Ranking nanobody variants against a Petrotogaceae NADP oxidoreductase

The target was an NADP oxidoreductase from Petrotogaceae, possibly a single domain of it. Its site combined helix, strand and loop residues, with hydrophobic side chains lying among charged ones. All structures and binding effects described here came from computational prediction, and none was measured in a laboratory.

Target sequence: MPKLNSLEQLESLINELKEKENKNKIVLKVALGTCGISAGADETYEELLKKIEEENLENIEVIKTGCLGYCYAEPTVEVNEPGKEPVLYGNVTKAKVKVLVKTHLVEGKIAEELIIEETHKKAI

Starting nanobody sequence: EVQLVESGGGLVQPGGSLTLSCAASGFKFLIYNMAWYRQAPGKKRELVAGINRFGYTKYADSVKGRFTISRDNAKNSVYLQMNSLRAEDTAVYYCAALEGYGSVDSDNYDYWGQGTLVTVSS

In silico complex, binder last:
């Protein structure tokens, strides 16, 4: 382990380790732009964390992001798997988190009714 | 070239324990669902335990509470801890891998190992 001589060197090492860790995980991004906050994206974020814990799921990181350009469909949840095109779900209210978790994370299927049509067409 | 290499099989007395390992290579392990199957002589191959890419696990009723499946994405490996072994657990155990969008109890796994024999006998 190299000696660390400054806070900047420590911060750089921490960021490098975080980037390596994220490369080995599947990431769910919850958009929290102004429209998302009004549509309940914070509740969606918290419910996702709750359901992931209830199902004892691992290898998932849920992060909050700014607007992804889909304010009309917020709350949005983007599922990023290494080496695959992102899957973007829209109108993922707190009540619909159960459907997303059961379908995508447990059953391993795309939750077709939640797909934002524009993004899905490009991914195909 | 995809490879799934099972290890850890052997002879064990009833009530004993074994840990099976499956080392994977040739595909992006992180996005694959993994499973252990077994086949006893004269019987159909059956699911023992599965673990999807998100860590969700599923077990056959006959092994619940005795067997534990786990995965280590950093080592590209999946494990089956087998406790309280019984004679009925005697079988060839196979590691299987299925990409992405599929249930861990699917009949259509993409890749299969050669198998490791577990014998539970006095």
């Amino acid at each position: 382990m190299p000696k660390l001589n400054s806070l900047e060197q420590l911060e750089s090492l921490i960021n490098e380790l975080k980037e390596k860790e994220n490369k080995n995980k599947i990431v769910l991004k919850v958009a929290l732009g102004t429209c998302g906050i009004s549509a309940g994206a914070d509740e969606t974020y918290e419910e996702l964390l709750k359901k992931i814990e209830e199902e004892n799921l691992e290898n998932i990181e849920v992060i909050k992001t700014g607007c992804l350009g889909y304010c009309y469909a917020e709350p949005t949840v983007e599922v990023n798997e290494p080496g695959k095109e992102p899957v973007l779900y829209g109108n993922v209210t707190k009540a619909k988190v159960k459907v997303l978790v059961k379908t995508h994370l447990v059953e391993g299927k795309i939750a077709e009714e939640l797909i934002i049509e524009e993004t899905h067409k490009k991914a195909i | 070239e995809v490879q799934l290499v099972e290890s850890g099989g052997g002879l064990v007395q009833p009530g004993g324990s074994l840990t099976l390992s499956c080392a994977a290579s040739g595909f992006k392990f992180l996005i694959y669902n993994m499973a252990w199957y077994r086949q006893a002589p004269g019987k159909k191959r059956e699911l023992v335990a599965g673990i999807n890419r998100f860590g969700y696990t599923k077990y056959a009723d006959s092994v619940k509470g005795r067997f534990t499946i786990s995965r280590d994405n950093a080592k590209n490996s999946v494990y089956l801890q087998m406790n309280s072994l019984r004679a009925e657990d005697t079988a060839v155990y196979y590691c299987a891998a299925l990409e992405g969008y599929g249930s861990v109890d699917s009949d259509n796994y993409d890749y299969w190992g050669q198998g490791t024999l577990v014998t539970v006998s006095s």

Residues were numbered sequentially along each chain, not by an antibody scheme. In the nanobody's CDR2, Phe54 lay against target Ile26, Ile60, His104 and Leu105, while Asn52, Arg53 and Tyr56 supplied hydrogen bonds, a salt bridge and further packing. Leu30 and Ile31 of CDR1 met target Pro82, and Tyr101 and Gly102 of CDR3 met target Gly108. Each candidate was built on the template, the best design so far, and compared with it.

T57I/S103P came out ahead in the prediction and became the template. Position 57 in CDR2 had no steady target contact as either residue, and position 103 in CDR3 only grazed target Glu107 before and after. Nanobody Tyr101 lost its contact with target Lys109. Proline may have stiffened the loop, but the contacts did not explain the gain.

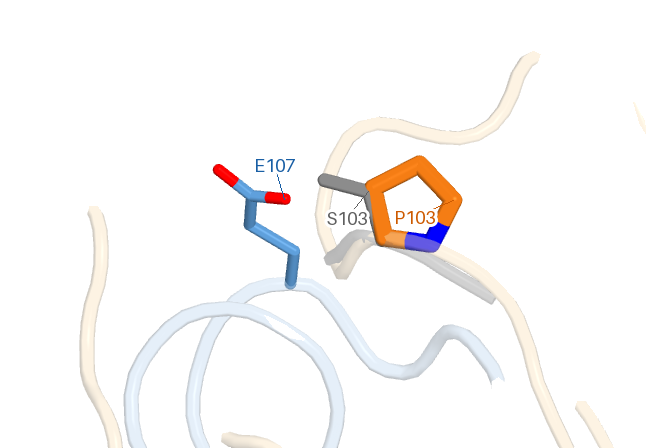
S103P is shown near target Glu107, with the old side chain gray, the new one orange and target residues blue. Only one of the repeated predictions is pictured each time, with dashes for its possible hydrogen bonds; the description keeps to bonds found in a majority of the models.

L30Q/E99W was computed to be strongly unfavorable, and the nanobody could not be placed reliably. Leu30 had rested against target Asn24, Lys25 and Pro82, and Glu99 in CDR3 had formed a salt bridge with target Lys84. Glutamine made a packing residue polar, while tryptophan traded charge for bulk, so either could have contributed.

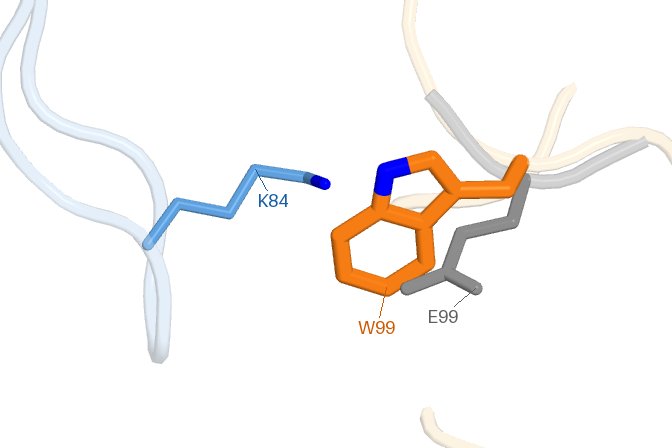
E99W is overlaid on the template's pose beside target Lys84.

R53L/Y101F fell far behind in the prediction, with no dependable pose. Arg53 had packed against target Ile26, hydrogen-bonded with Asn59 and paired with Glu81, a charge interaction that leucine cannot make. Tyr101, which had touched target His104, Gly108 and Ile110, lost only its hydroxyl. The arginine mutation was chemically more drastic, although its effect was not isolated.

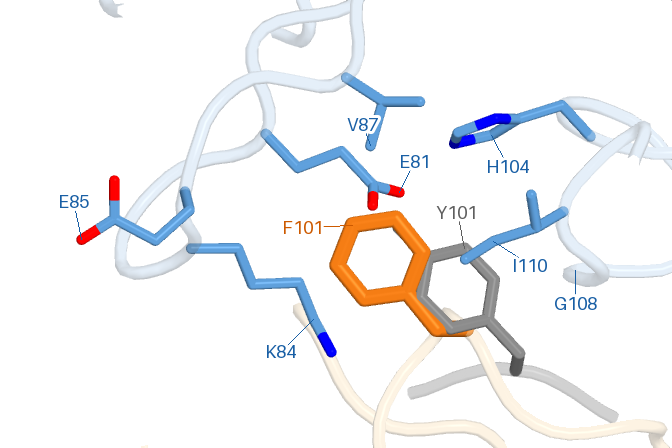
Y101F is shown with target residues including Glu81, His104, Gly108 and Ile110.

For L30V/F54M, the computed effect was highly unfavorable, and no clear binding arrangement emerged. Valine shortened the side chain that had reached target Asn24, Lys25 and Pro82, and methionine replaced the ring lying on target Ile26, Ile60, His104 and Leu105. Both were still hydrophobic, suggesting that shape also mattered at one or both positions.

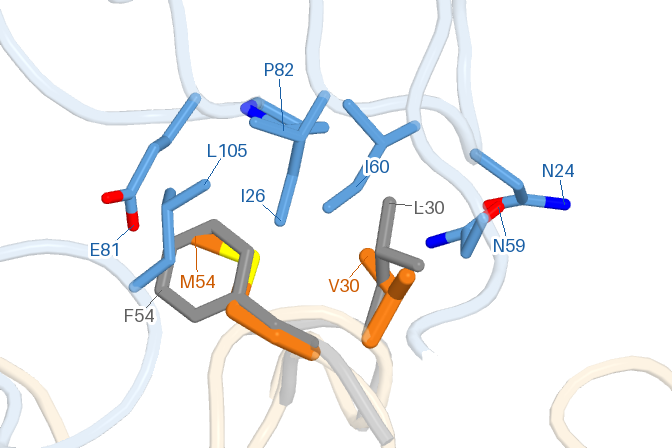
F54M and L30V appear with target residues including Asn24, Ile26, Ile60 and Pro82.

F54H/G102F came out far behind in the prediction and left the pose uncertain. Histidine offered a smaller, more polar ring to the largely hydrophobic patch under Phe54. Gly102 had made a backbone hydrogen bond with target Gly108, and replacing so small and flexible a residue may have altered the shape of CDR3.

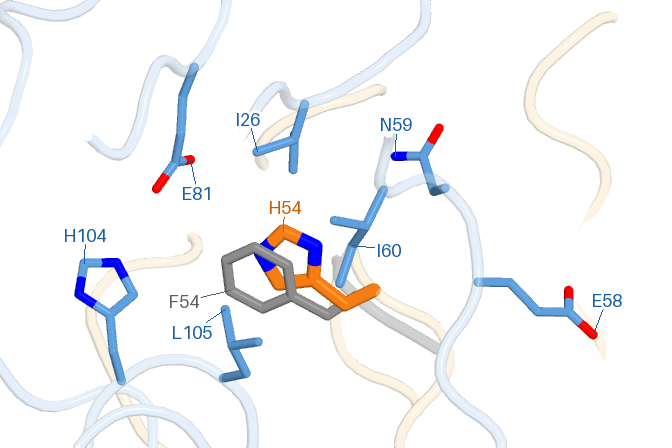
F54H is overlaid on the template's pose near target Ile26, Ile60, His104 and Leu105.

N52V/G102H was computed to be very unfavorable, again without a reliable pose. Asn52 had hydrogen-bonded to the backbone of target Leu105 and Val106, which a valine side chain cannot do. Histidine also added bulk where nanobody Gly102 had met target Gly108.

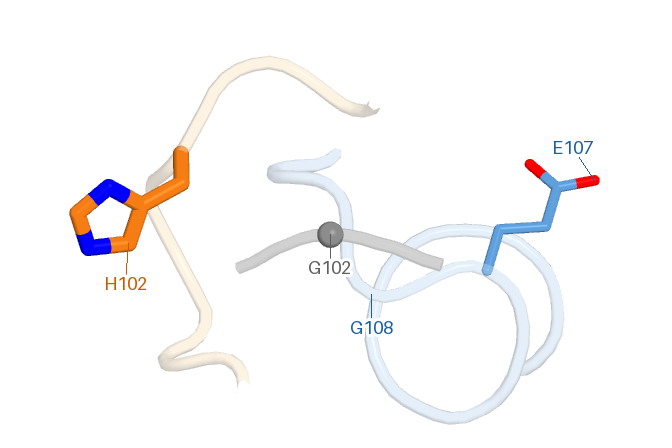
G102H is overlaid on the template's pose beside target Glu107 and Gly108.

The prediction put Y56N/G102R far behind and gave it no settled placement. Tyr56 had covered target Val106, a nonpolar contact that small, polar asparagine probably suited poorly. The loss of glycine at nanobody position 102 offered a second possible cause.

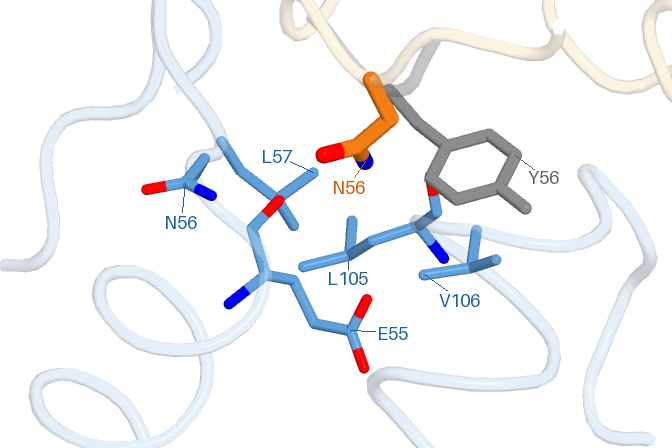
Y56N is overlaid on the template's pose near target Leu57, Leu105 and Val106.

L30T/P103Y was strongly unfavorable in the computation, with a pose too uncertain to reveal its new contacts. Threonine offered less nonpolar surface than leucine to target Asn24, Lys25 and Pro82. Pro103 had only brushed target Glu107, so any harm from tyrosine may have come through bulk or loop shape.

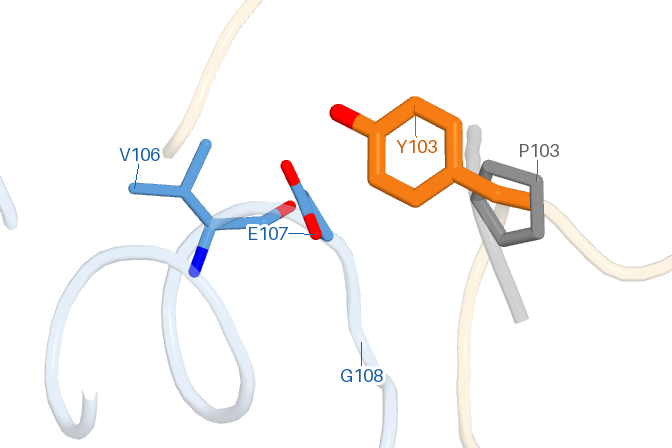
P103Y is overlaid on the template's pose beside target Val106, Glu107 and Gly108.

F54L/E99W ended far behind in the prediction, with no trustworthy pose. Leucine kept position 54 hydrophobic but lacked the broad ring that had spanned the patch around target Ile26 and Leu105. Tryptophan again removed the charge that paired with target Lys84, so the two effects could not be separated.

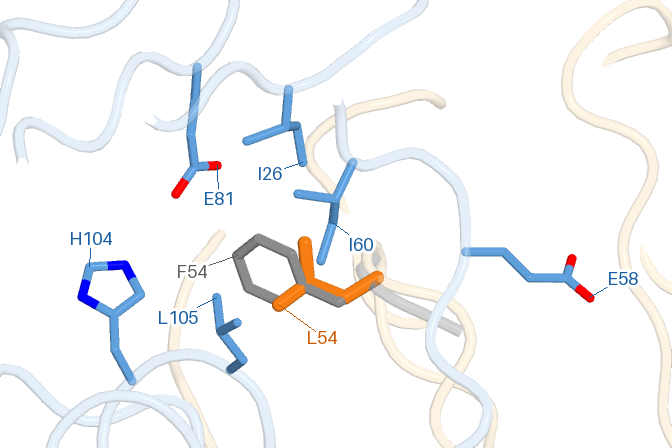
F54L is overlaid on the template's pose near target Ile26, Ile60, His104 and Leu105.

G55L/Y101E was computed to be heavily unfavorable, and its position on the target was unresolved. Gly55 in CDR2 had skimmed target Asn56, Leu57 and Glu58, where leucine may have lacked room. Glutamate replaced the ring lying on target His104, Gly108 and Ile110 with a negative charge, which nearby target Glu81 may have repelled.

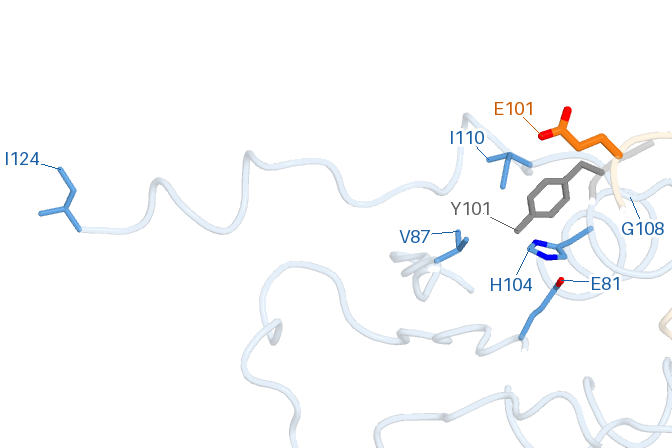
Y101E is shown with target residues including Glu81, His104, Gly108 and Ile110.

K28T/G100K was computed to be favorable and was carried forward alongside T57I/S103P in the new template. Lys28 in CDR1 had leaned on target Pro82, and Gly100 in CDR3 had grazed target Lys84, but neither replacement made a steady contact. Elsewhere, nanobody Leu30 gained packing with target Ile26, as did nanobody Ile31 with target Glu81. Nanobody Arg53 kept its salt bridge to Glu81 but lost its packing there and came near the like charge of target Lys84, while nanobody Phe54 lost a backbone hydrogen bond to target Glu58. The benefit may have been indirect, and neither mutation could be credited alone.

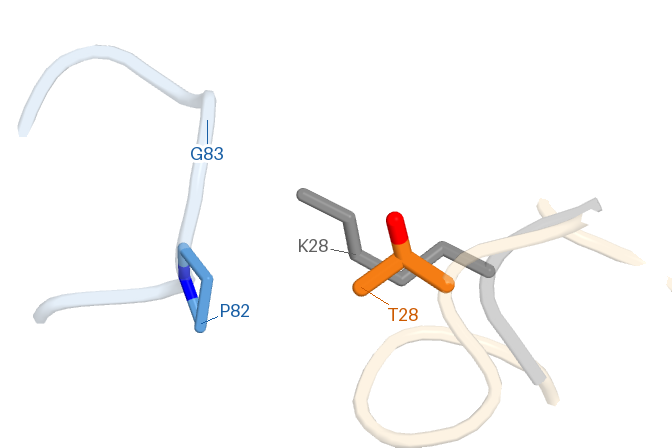
K28T is shown beside target Pro82 and Gly83.

E99Q/Y101L came out about level in the prediction, so the template was kept. Glutamine reduced the salt bridge with target Lys84 to a faint touch. Tyr101 had by now formed hydrogen bonds to target Glu81 and His104. Leucine lost these, along with packing against Glu81 and Ile110, but still met His104 and Gly108. The backbone bond from nanobody Phe54 to target Glu58 returned, while framework Asn73 lost a hydrogen bond to target Asn24. In this combination, neither the Glu99 charge nor the Tyr101 ring seemed essential.

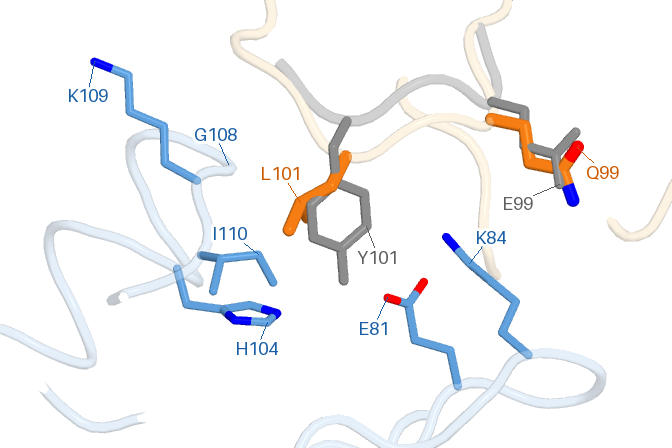
Y101L and E99Q appear with target residues including Glu81, Lys84, His104 and Gly108.

Y56H/G102R was computed to be unfavorable by a large margin. Tyr56 had covered target Leu57 and Val106, whereas histidine reached only Val106. Arg102 preserved the backbone bond to target Gly108, showing that this bond did not require glycine. Nanobody Arg53 and Phe54 regained earlier contacts, but Leu30, Ile31 and Asn73 gave up some of theirs. Thinner hydrophobic coverage was one plausible cause.

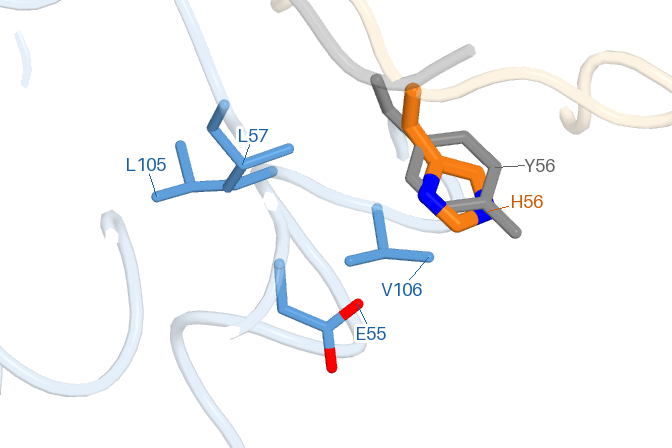
Y56H is shown with target Glu55, Leu57, Leu105 and Val106.

With R53S/Y56L, the candidate dropped far behind in the prediction and adopted a different pose. Serine made no steady contact where arginine had engaged target Ile26 and Glu81. Leu56 left target Val106 and lay against Ile26, Leu57, Ile60 and Leu105, much of the patch that nanobody Phe54 had occupied. Its wider contacts therefore reflected a rearranged interface and evidently did not offset the losses.

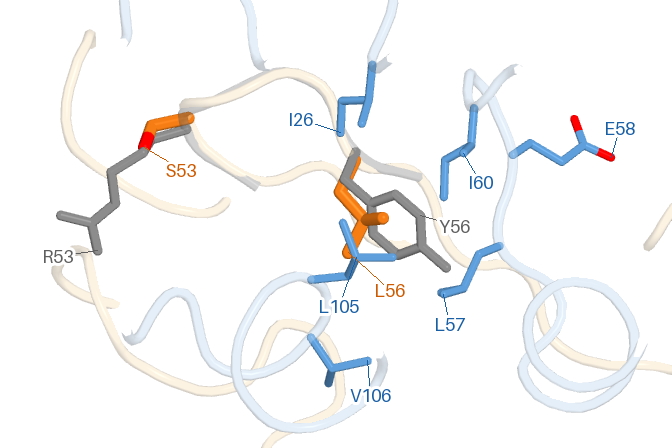
Y56L and R53S are shown near target Ile26, Leu57, Ile60 and Leu105, with the template laid onto the new pose.

R53Y/V104I was highly unfavorable in the computation and yielded no convincing pose. Val104 in CDR3 had made no steady contact, whereas Arg53 had paired with target Glu81. Tyrosine's lack of a positive charge was the likelier cause, though an effect of isoleucine on the loop could not be excluded.

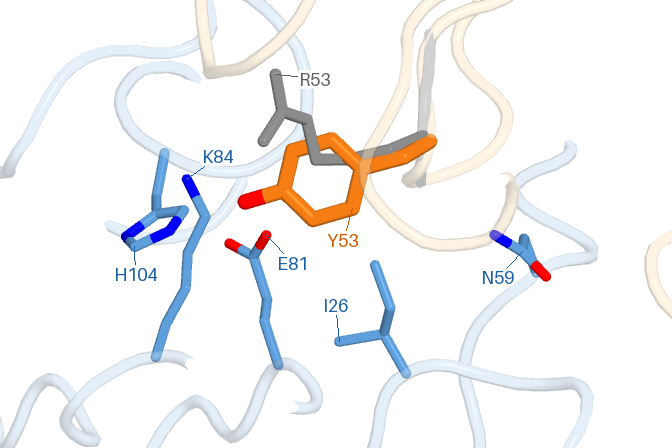
R53Y is overlaid on the template's pose near target Ile26, Glu81 and Lys84.

Y56F/Y101V came out far behind in the prediction. Phenylalanine preserved the packing against target Leu57 and Val106, but Val101 retained only target Gly108, losing Glu81, His104 and Ile110. The salt bridge of nanobody Glu99 and contacts of Ile31 and Asn73 also disappeared, although Phe54 regained its bond to target Glu58. The contrast with leucine suggested that valine was too short at position 101, but the missing hydroxyl at position 56 may also have mattered.

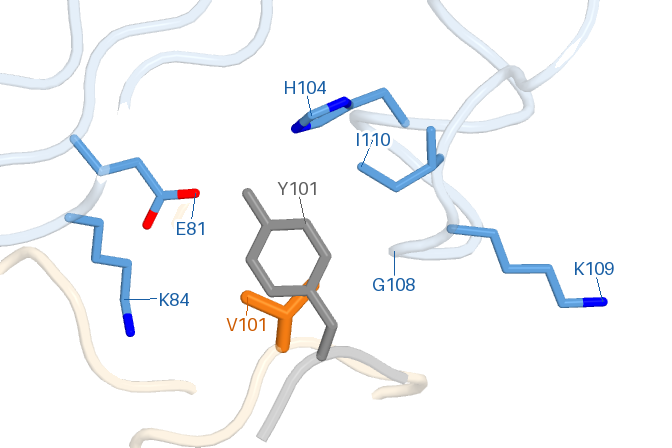
Y101V is shown with target residues including Glu81, His104, Gly108 and Ile110.

N52F/P103K trailed far behind in the prediction, and its pose could not be established. The phenylalanine side chain was bulkier than Asn52 and could not replace its hydrogen bonds to the backbone of target Leu105 and Val106. Pro103 had made only glancing contact with target Glu107, though lysine may have loosened the loop.

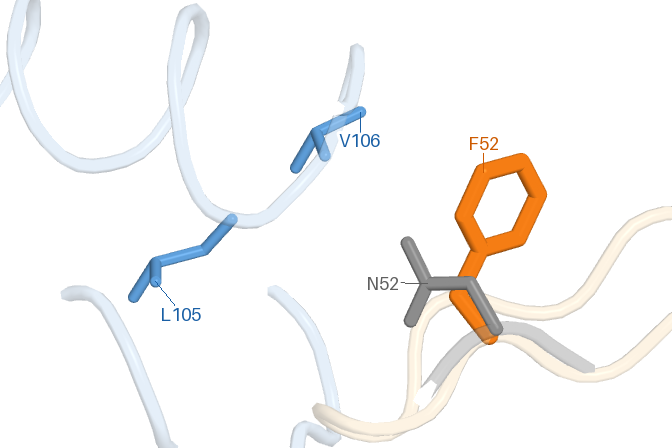
N52F is overlaid on the template's pose beside target Leu105 and Val106.

Y56G/Y101W was computed to be strongly unfavorable, with no reliable placement. Glycine removed the side chain covering target Leu57 and Val106, and tryptophan may have been too large for tyrosine's place by target Glu81, His104 and Ile110.

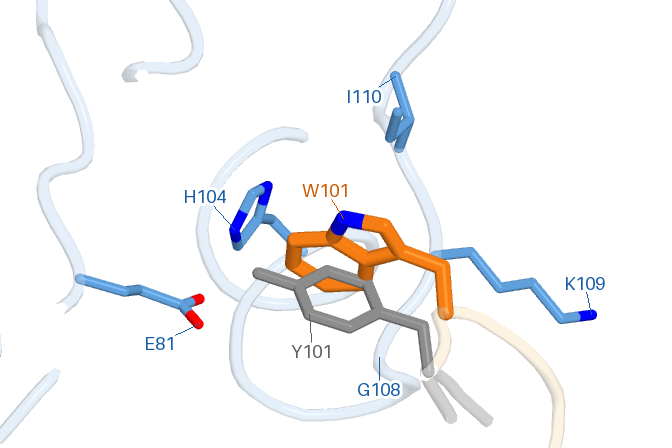
Y101W is shown with target residues including Glu81, His104, Gly108 and Ile110.

The best design overall carried K28T/T57I/G100K/S103P. It came out far ahead of the starting nanobody in the prediction, and its interface was modelled with moderate confidence.

Final nanobody sequence: EVQLVESGGGLVQPGGSLTLSCAASGFTFLIYNMAWYRQAPGKKRELVAGINRFGYIKYADSVKGRFTISRDNAKNSVYLQMNSLRAEDTAVYYCAALEKYGPVDSDNYDYWGQGTLVTVSS

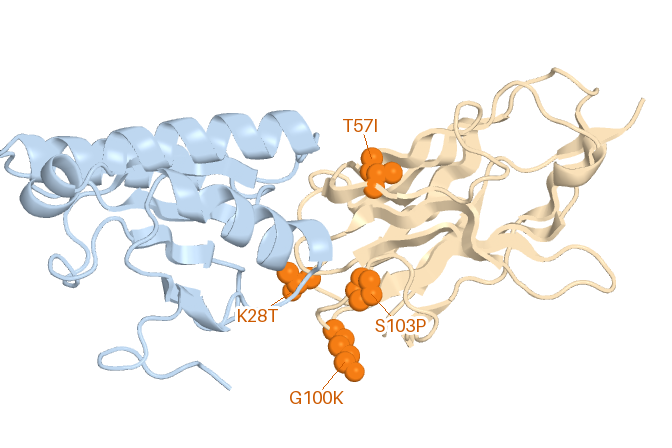
The final complex is shown with the target pale blue, the nanobody pale orange and the side chains of K28T/T57I/G100K/S103P as orange spheres.

Against this target, the predictions favored an interface centered on the nanobody's CDR2. They preferred a compact hydrogen-bonding Asn52 for the backbone of target Leu105 and Val106, a positive Arg53 for target Glu81, the nonpolar ring of Phe54 on target Ile26, Ile60, His104 and Leu105, and Tyr56 over target Leu57 and Val106. Around that core, the best design kept hydrophobic Leu30 and Ile31 in CDR1 and a backbone hydrogen bond from Gly102 to target Gly108. Nanobody position 101 seemed to need enough reach to meet target His104, which tyrosine supplied, as did leucine alongside Gln99.

Because mutations came in pairs, each of these preferences remained an inference. The predictions disfavored candidates that replaced the CDR2 core, even conservatively, made Leu30 smaller or polar, or put bulky side chains in place of Gly55, Glu99 or Gly102. They favored leaving the main contacts intact and varying peripheral nanobody positions such as 28, 57, 100 and 103.